User: A tryptophan sits between two cysteines in this target, a glutaredoxin family protein from Nitrospirota. How does the starting minibinder meet it?

Target: MITITFYAKDGCWFCDMVEETMNGYQEKYGLEITKIDISTDEDLYDLYRFDIPVLEFEDGTTLHGRIKKQDLLAAISRNMKG

Starting binder: GLSDEEILERIEWGIEYAKVQFPSEEVDKVIEEVEKALKEGKKSKKEIQEEFHKKMKKIAKKWFEEND

Here is the predicted structure of the unmutated complex.
């Protein structure tokens, strides 16, 4: 089980594409995704507004912005057990 | 649903985001189409946003899957 905190907002087309990709991997890699909408919090919005999508993994790895598929898979692999 | 004002905010945010994160001729053409559609007023803002989102997501998916 790999826990990912996913910061995004409605209207972020790149965020939606990444989310769809993660949902497709969810069963294969055991992903547990917690989505946080930055538009509901002014501090989060100011912090991340053009840096989304932001993915935080349990090991402290953070991916943000123009994330490549290979970077996502590498972060997943680093957080796998076994 | 969303008000026209909320939908317009998403369109405007999406344009700025595209310029910051994905500057390219292909993206510029999509932005130009969106801005023209908004000015002409023949399509609803919801329809414009849906088309914008769909086109940009397709461009983003190609970039996401390409190796550096």
């Amino acid at each position: 089980m790999i826990t990912i905190t996913f910061y995004a907002k409605d209207g972020c087309w790149f965020c939606d594409m990444v989310e769809e990709t993660m949902n497709g991997y969810q069963e294969k890699y055991g992903l547990e995704i917690t989505k946080i909408d930055i538009s509901t919090d002014e501090d989060l919005y100011d912090l991340y507004r053009f840096d989304i999508p932001v993915l935080e993994f349990e090991d402290g790895t953070t991916l943000h912005g123009r994330i490549k598929k290979q970077d996502l898979l590498a972060a997943i692999s680093r957080n796998m057990k076994g | 649903g969303l008000s026209d004002e909320e939908i317009l905010e998403r369109i405007e945010w999406g344009i700025e985001y595209a310029k910051v994160q994905f500057p390219s001729e292909e993206v510029d053409k999509v932005i130009e189409e969106v801005e023209k559609a908004l000015k002409e007023g023949k399509k609803s803002k919801k329809e414009i946003q849906e088309e914008f989102h769909k086109k940009m997501k397709k461009i983003a998916k190609k970039w996401f899957e390409e190796n550096d």

Advisor: Binder helices 1 and 3 flank that tryptophan, target W13. Helix 1 also reaches the target's loops, while helix 3 runs past target M17 toward K69. All structures and binding effects here are computed, not measured.

User: What does binder mutation Y17L do?

Advisor: In helix 1, Y17 touches target C12, W13, F14 and F50 and hydrogen-bonds to the I52 backbone. Predicted affinity falls. Leucine keeps only target W13 and F50, and the lost packing and bond probably matter in this setting.

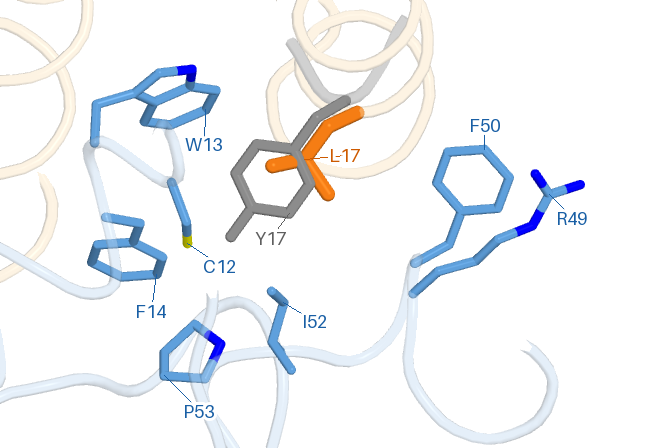
Y17L near target C12, W13, F14 and F50, with the old side chain gray, the new orange and target residues blue. These views use one predicted model apiece and draw its polar contacts as dashes; the text goes by what most predictions agree on, which may be fewer bonds.

User: And W13F/Q21W?

Advisor: Both are in helix 1. Binder W13 touches target K9, G11, C12, F50 and I52 and bonds to the R49 backbone; Q21 bonds to target F50 and R66. This candidate comes out ahead in the prediction and becomes the working design. F13 gives up target R49 and F50, while W21 keeps glutamine's bonds and adds packing against F50. Either mutation could be responsible.

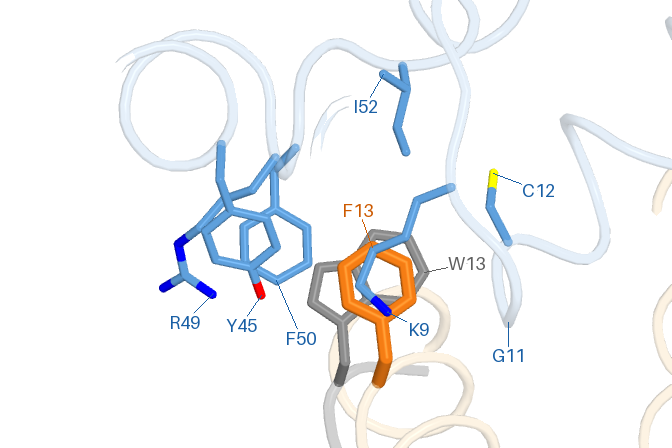
Binder W13F beside target K9, C12 and I52.

User: What about Y17L/W21F on top of that?

Advisor: Y17 now contacts target C12, W13, F14 and I52; W21 contacts target F50 and R66. Predicted affinity rises, and both mutations carry forward. L17 touches target C12 and W13, and F21 lies against target W13, F14, G65 and R66. Phenylalanine may fill space the tyrosine vacates, which would explain why leucine fares differently here.

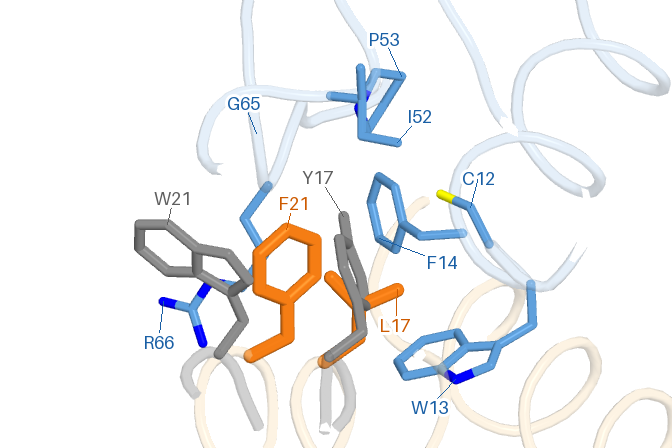
Y17L/W21F among target C12, W13, F14 and R66.

User: In helix 3, what does K61R/W63K do?

Advisor: K61 touches target M17 and bonds to T21; W63 covers target F14 and R66 through K68. Predicted binding is essentially unchanged, so neither is kept. R61 adds a salt bridge to target E20, perhaps offsetting lost packing, since K63 only grazes target K68.

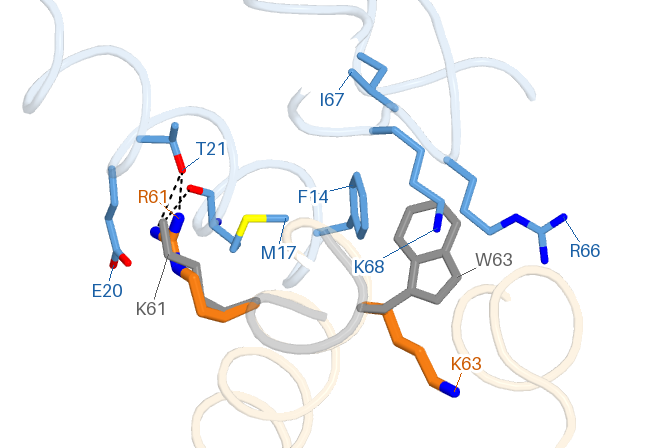
K61R/W63K near target F14, M17, E20 and K68.

User: How does F13M/K61I fare?

Advisor: F13 rests against target K9, C12 and I52, and K61 meets target M17 and T21. The pair is far less likely to bind, by the model. M13 retains only target K9, and I61 cannot hydrogen-bond to target T21. Both losses may contribute.

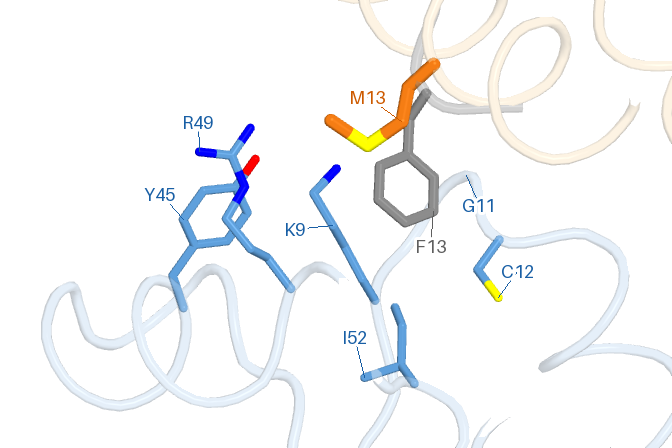
F13M beside target K9, C12 and I52.

User: What happens with G14Y/D68Q?

Advisor: The backbone of G14, in helix 1, bonds to target W13; terminal D68 just brushes target K68. Predicted binding is greatly reduced. No reliable pose emerges, so contacts cannot explain it, though tyrosine may be too bulky where glycine approaches so closely.

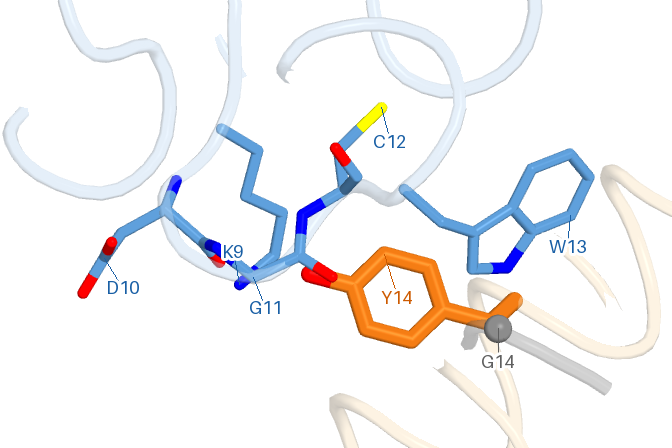
G14Y near target G11, C12 and W13.

User: And R10H?

Advisor: In helix 1, R10 touches target D10 and G11, forming a salt bridge with D10. Predicted affinity holds about level, and arginine stays. Histidine touches both without the bridge, suggesting that charge pair is dispensable.

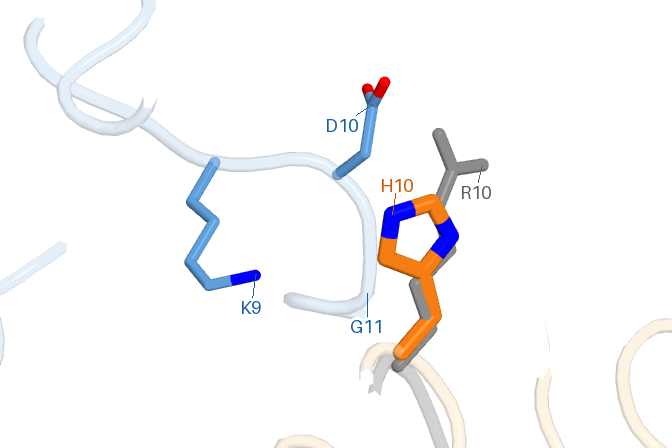
R10H beside target D10 and G11.

User: What about F13W/W63K?

Advisor: F13 contacts target K9, C12 and I52; W63 spans target F14 and R66 through K68. This candidate comes out behind in the prediction. The new tryptophan keeps phenylalanine's partners, but K63 finds no lasting contact, and binder F64 loses its backbone bond to target K69. Helix 3 may loosen, though neither mutation is isolated.

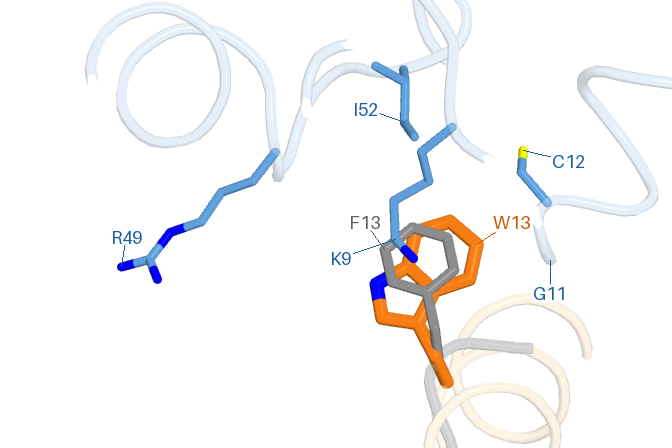
F13W near target K9, C12 and I52.

User: Does K57L change anything?

Advisor: In helix 3, K57 touches target W13 and pairs with target E20. Predicted binding is about the same, so lysine remains. Leucine meets target D16 and M17, while binder K61 takes over the salt bridge, possibly compensating.

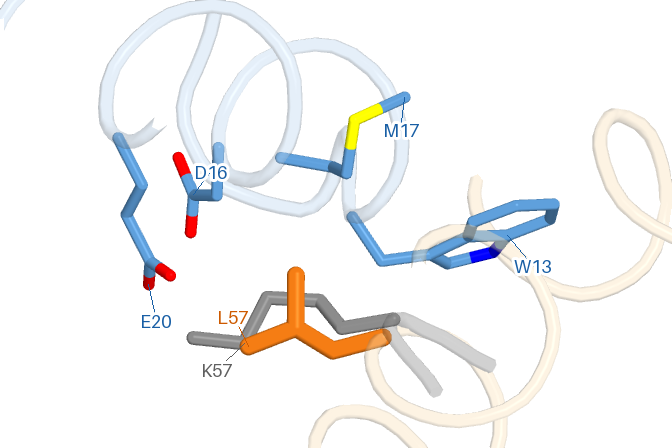
K57L among target W13, D16, M17 and E20.

User: And E65D?

Advisor: E65, late in helix 3, hardly reaches target K69. The candidate comes out roughly even in the prediction and is not adopted. Aspartate forms a salt bridge with that lysine, but competition from water may limit its value.

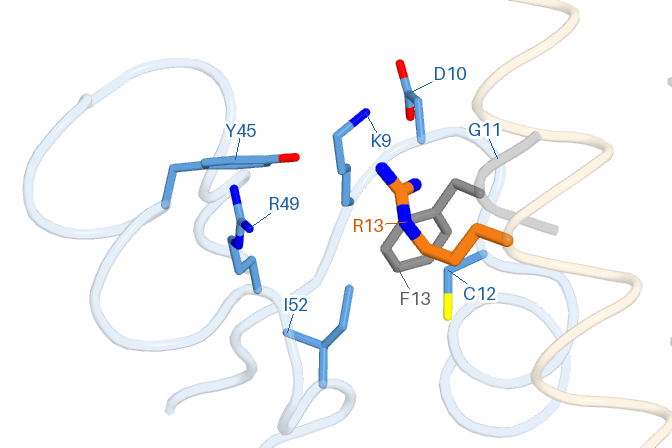
F13R beside target K9, C12 and I52.

User: That skips F13R, which precedes E65D. What does it do?

Advisor: F13 sits against target K9, C12 and I52. Predicted affinity falls sharply. Arginine makes no stable contact, and binder L17 and F21 also lose packing. Charge probably suits this partly nonpolar patch poorly, especially near target K9. E65D is therefore made with F13 still in place.

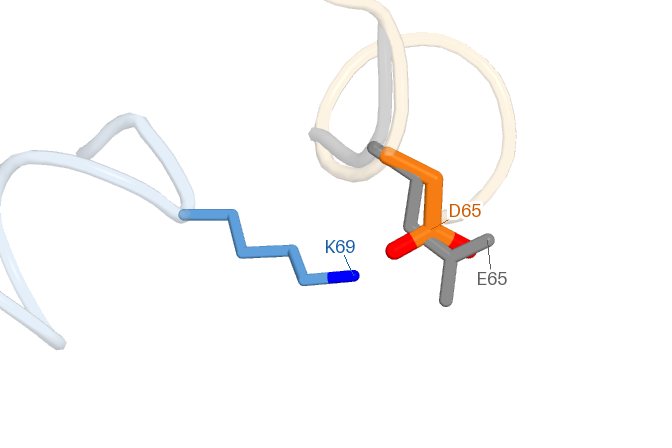
E65D beside target K69.

User: How does F13W/E65Q do?

Advisor: F13 touches target K9, C12 and I52, while E65 skims target K69. Predicted binding is reduced. Both replacements keep those partners, so the contacts offer no explanation. Tryptophan recurs here in a losing pair, hinting that the smaller ring fits better.

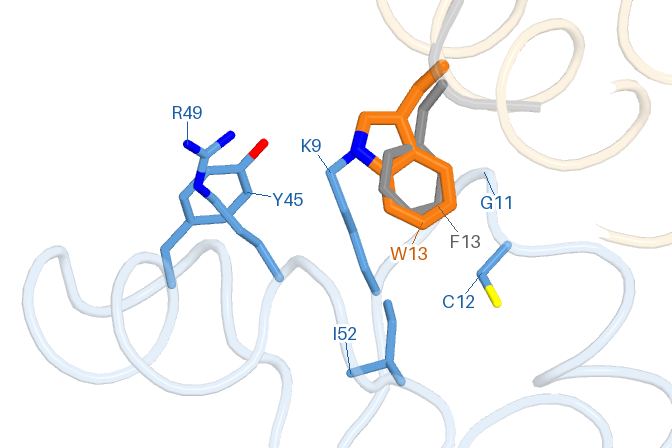
F13W among target K9, C12, R49 and I52.

User: What does A60I do?

Advisor: In helix 3, A60 nestles against target W13, F14 and M17. The mutant is less likely to bind, by the model. Isoleucine touches the same residues, but binder F21 loses target W13 and F14, and binder H53 loses its bond to target D16. The added bulk may wedge its neighbors away.

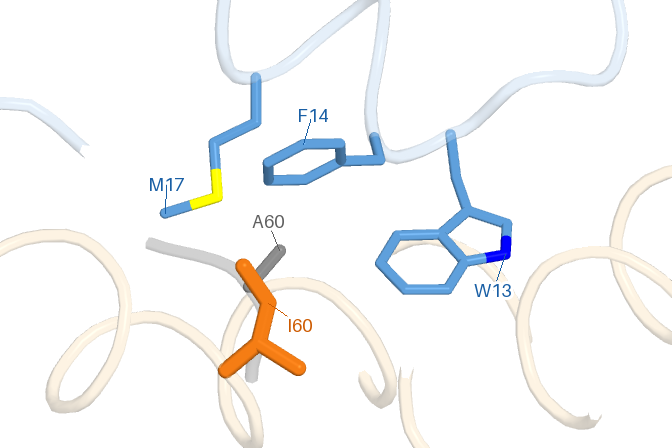
A60I against target W13, F14 and M17.

User: And K61D/E66K?

Advisor: K61 contacts target M17 and T21; farther along helix 3, the E66 backbone bonds to target K68. Predicted affinity falls. D61 scarcely meets target M17, and K66 only brushes target K68 and Q70. Lost hydrogen bonds may contribute, as may like charges near target E20 and K68.

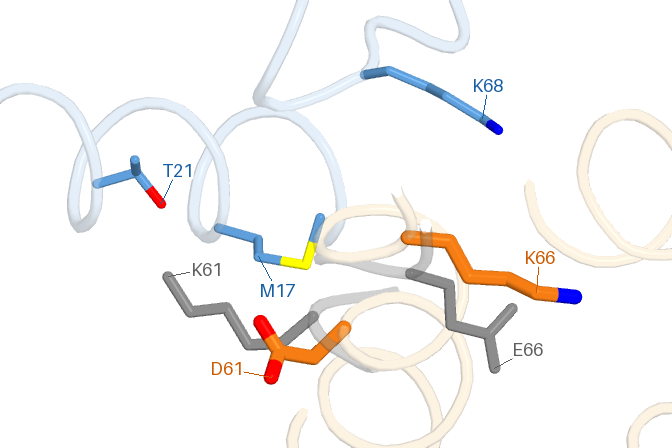
K61D/E66K near target M17, T21 and K68.

User: What about E9Y/F64L?

Advisor: E9, in helix 1, forms a salt bridge with target K9; F64, in helix 3, fits among target M17, T21 and I67 through K69. The pair comes out far behind in the prediction. Y9 bonds to target Y45 instead, and L64 loses packing with target T21, I67 and K69 while keeping the backbone bond to K69. The missing bridge, the smaller side chain or both could account for it.

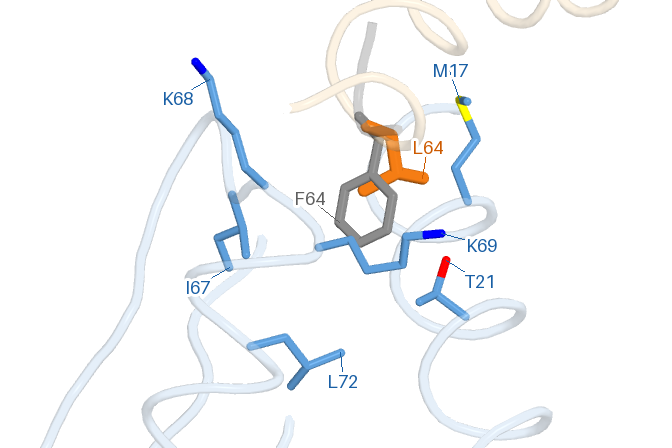
F64L among target M17, T21, I67 and K69.

User: How does D68N fare?

Advisor: D68, in the binder's tail, makes only glancing contact with target K68. Predicted binding is improved, and the mutation joins the working design. Asparagine rests against target K69, and binder F22 regains target R66. A neutral amide may let the tail settle better, although the contacts leave unclear why removing an acid near lysines helps.

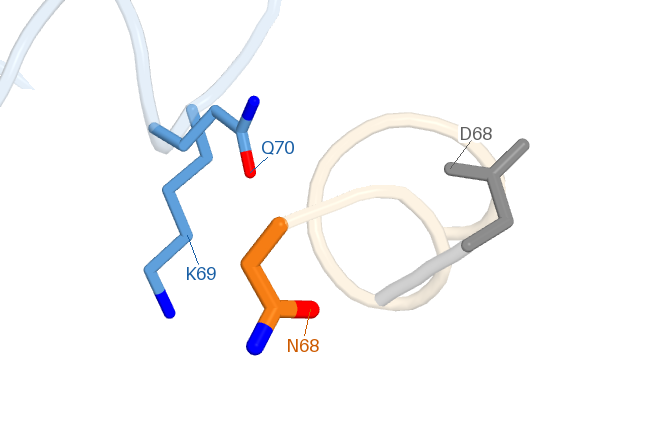
D68N near target K69 and Q70, with the old binder laid onto the new pose.

User: And R10H/W63E?

Advisor: R10 contacts target D10 and G11; W63 lies across target F14 and R66 through K68. Predicted affinity falls steeply. H10 loses the bridge to target D10, and E63 trades the ring's packing for a salt bridge to target R66 and a backbone bond to K68. Since R10H alone is neutral on the previous working design, W63E is the likelier cause, perhaps because it puts an acid beside nonpolar target F14.

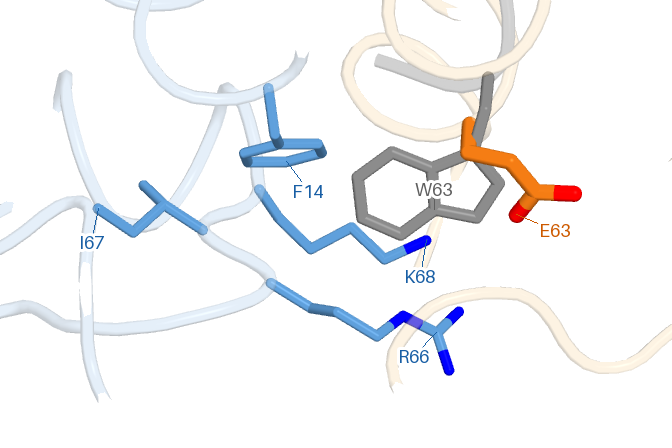
W63E beside target F14, R66, I67 and K68.

User: Which design is best overall, and what does this target want?

Advisor: The best carries W13F/Y17L/Q21F/D68N. It comes out far ahead of the start in the prediction, with a confidently modelled interface.

Final binder: GLSDEEILERIEFGIELAKVFFPSEEVDKVIEEVEKALKEGKKSKKEIQEEFHKKMKKIAKKWFEENN

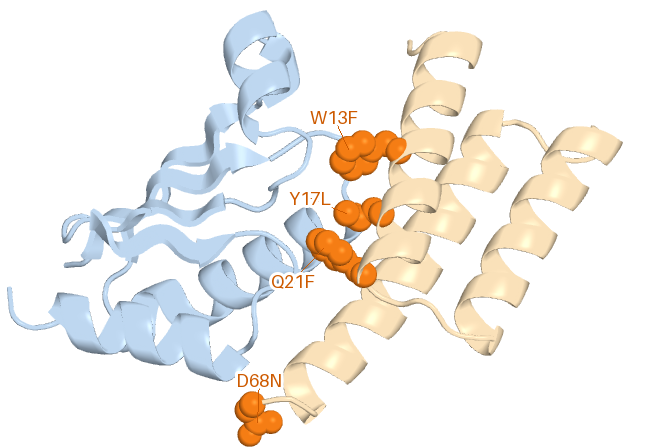
The final complex, target pale blue and binder pale orange, with side chains that differ from the start as orange spheres.

The predictions favor a close, nonpolar fit around target W13 and F14. On the binder, that means phenylalanine at 13, leucine at 17 when paired with phenylalanine at 21, and small residues at 60 and probably 14. Binder W63 and F64 spread aromatic packing toward target R66 through K69, though neither is tested alone, and lysine at 63 is tolerated alongside R61. Binder position 61 seems to suit a long, basic side chain, and 68 favors asparagine over aspartate. Individual salt bridges from binder positions 10, 57 and 65 appear optional or replaceable. The predictions disfavor arginine at 13, extra bulk at 60 and, probably, an acid at 63.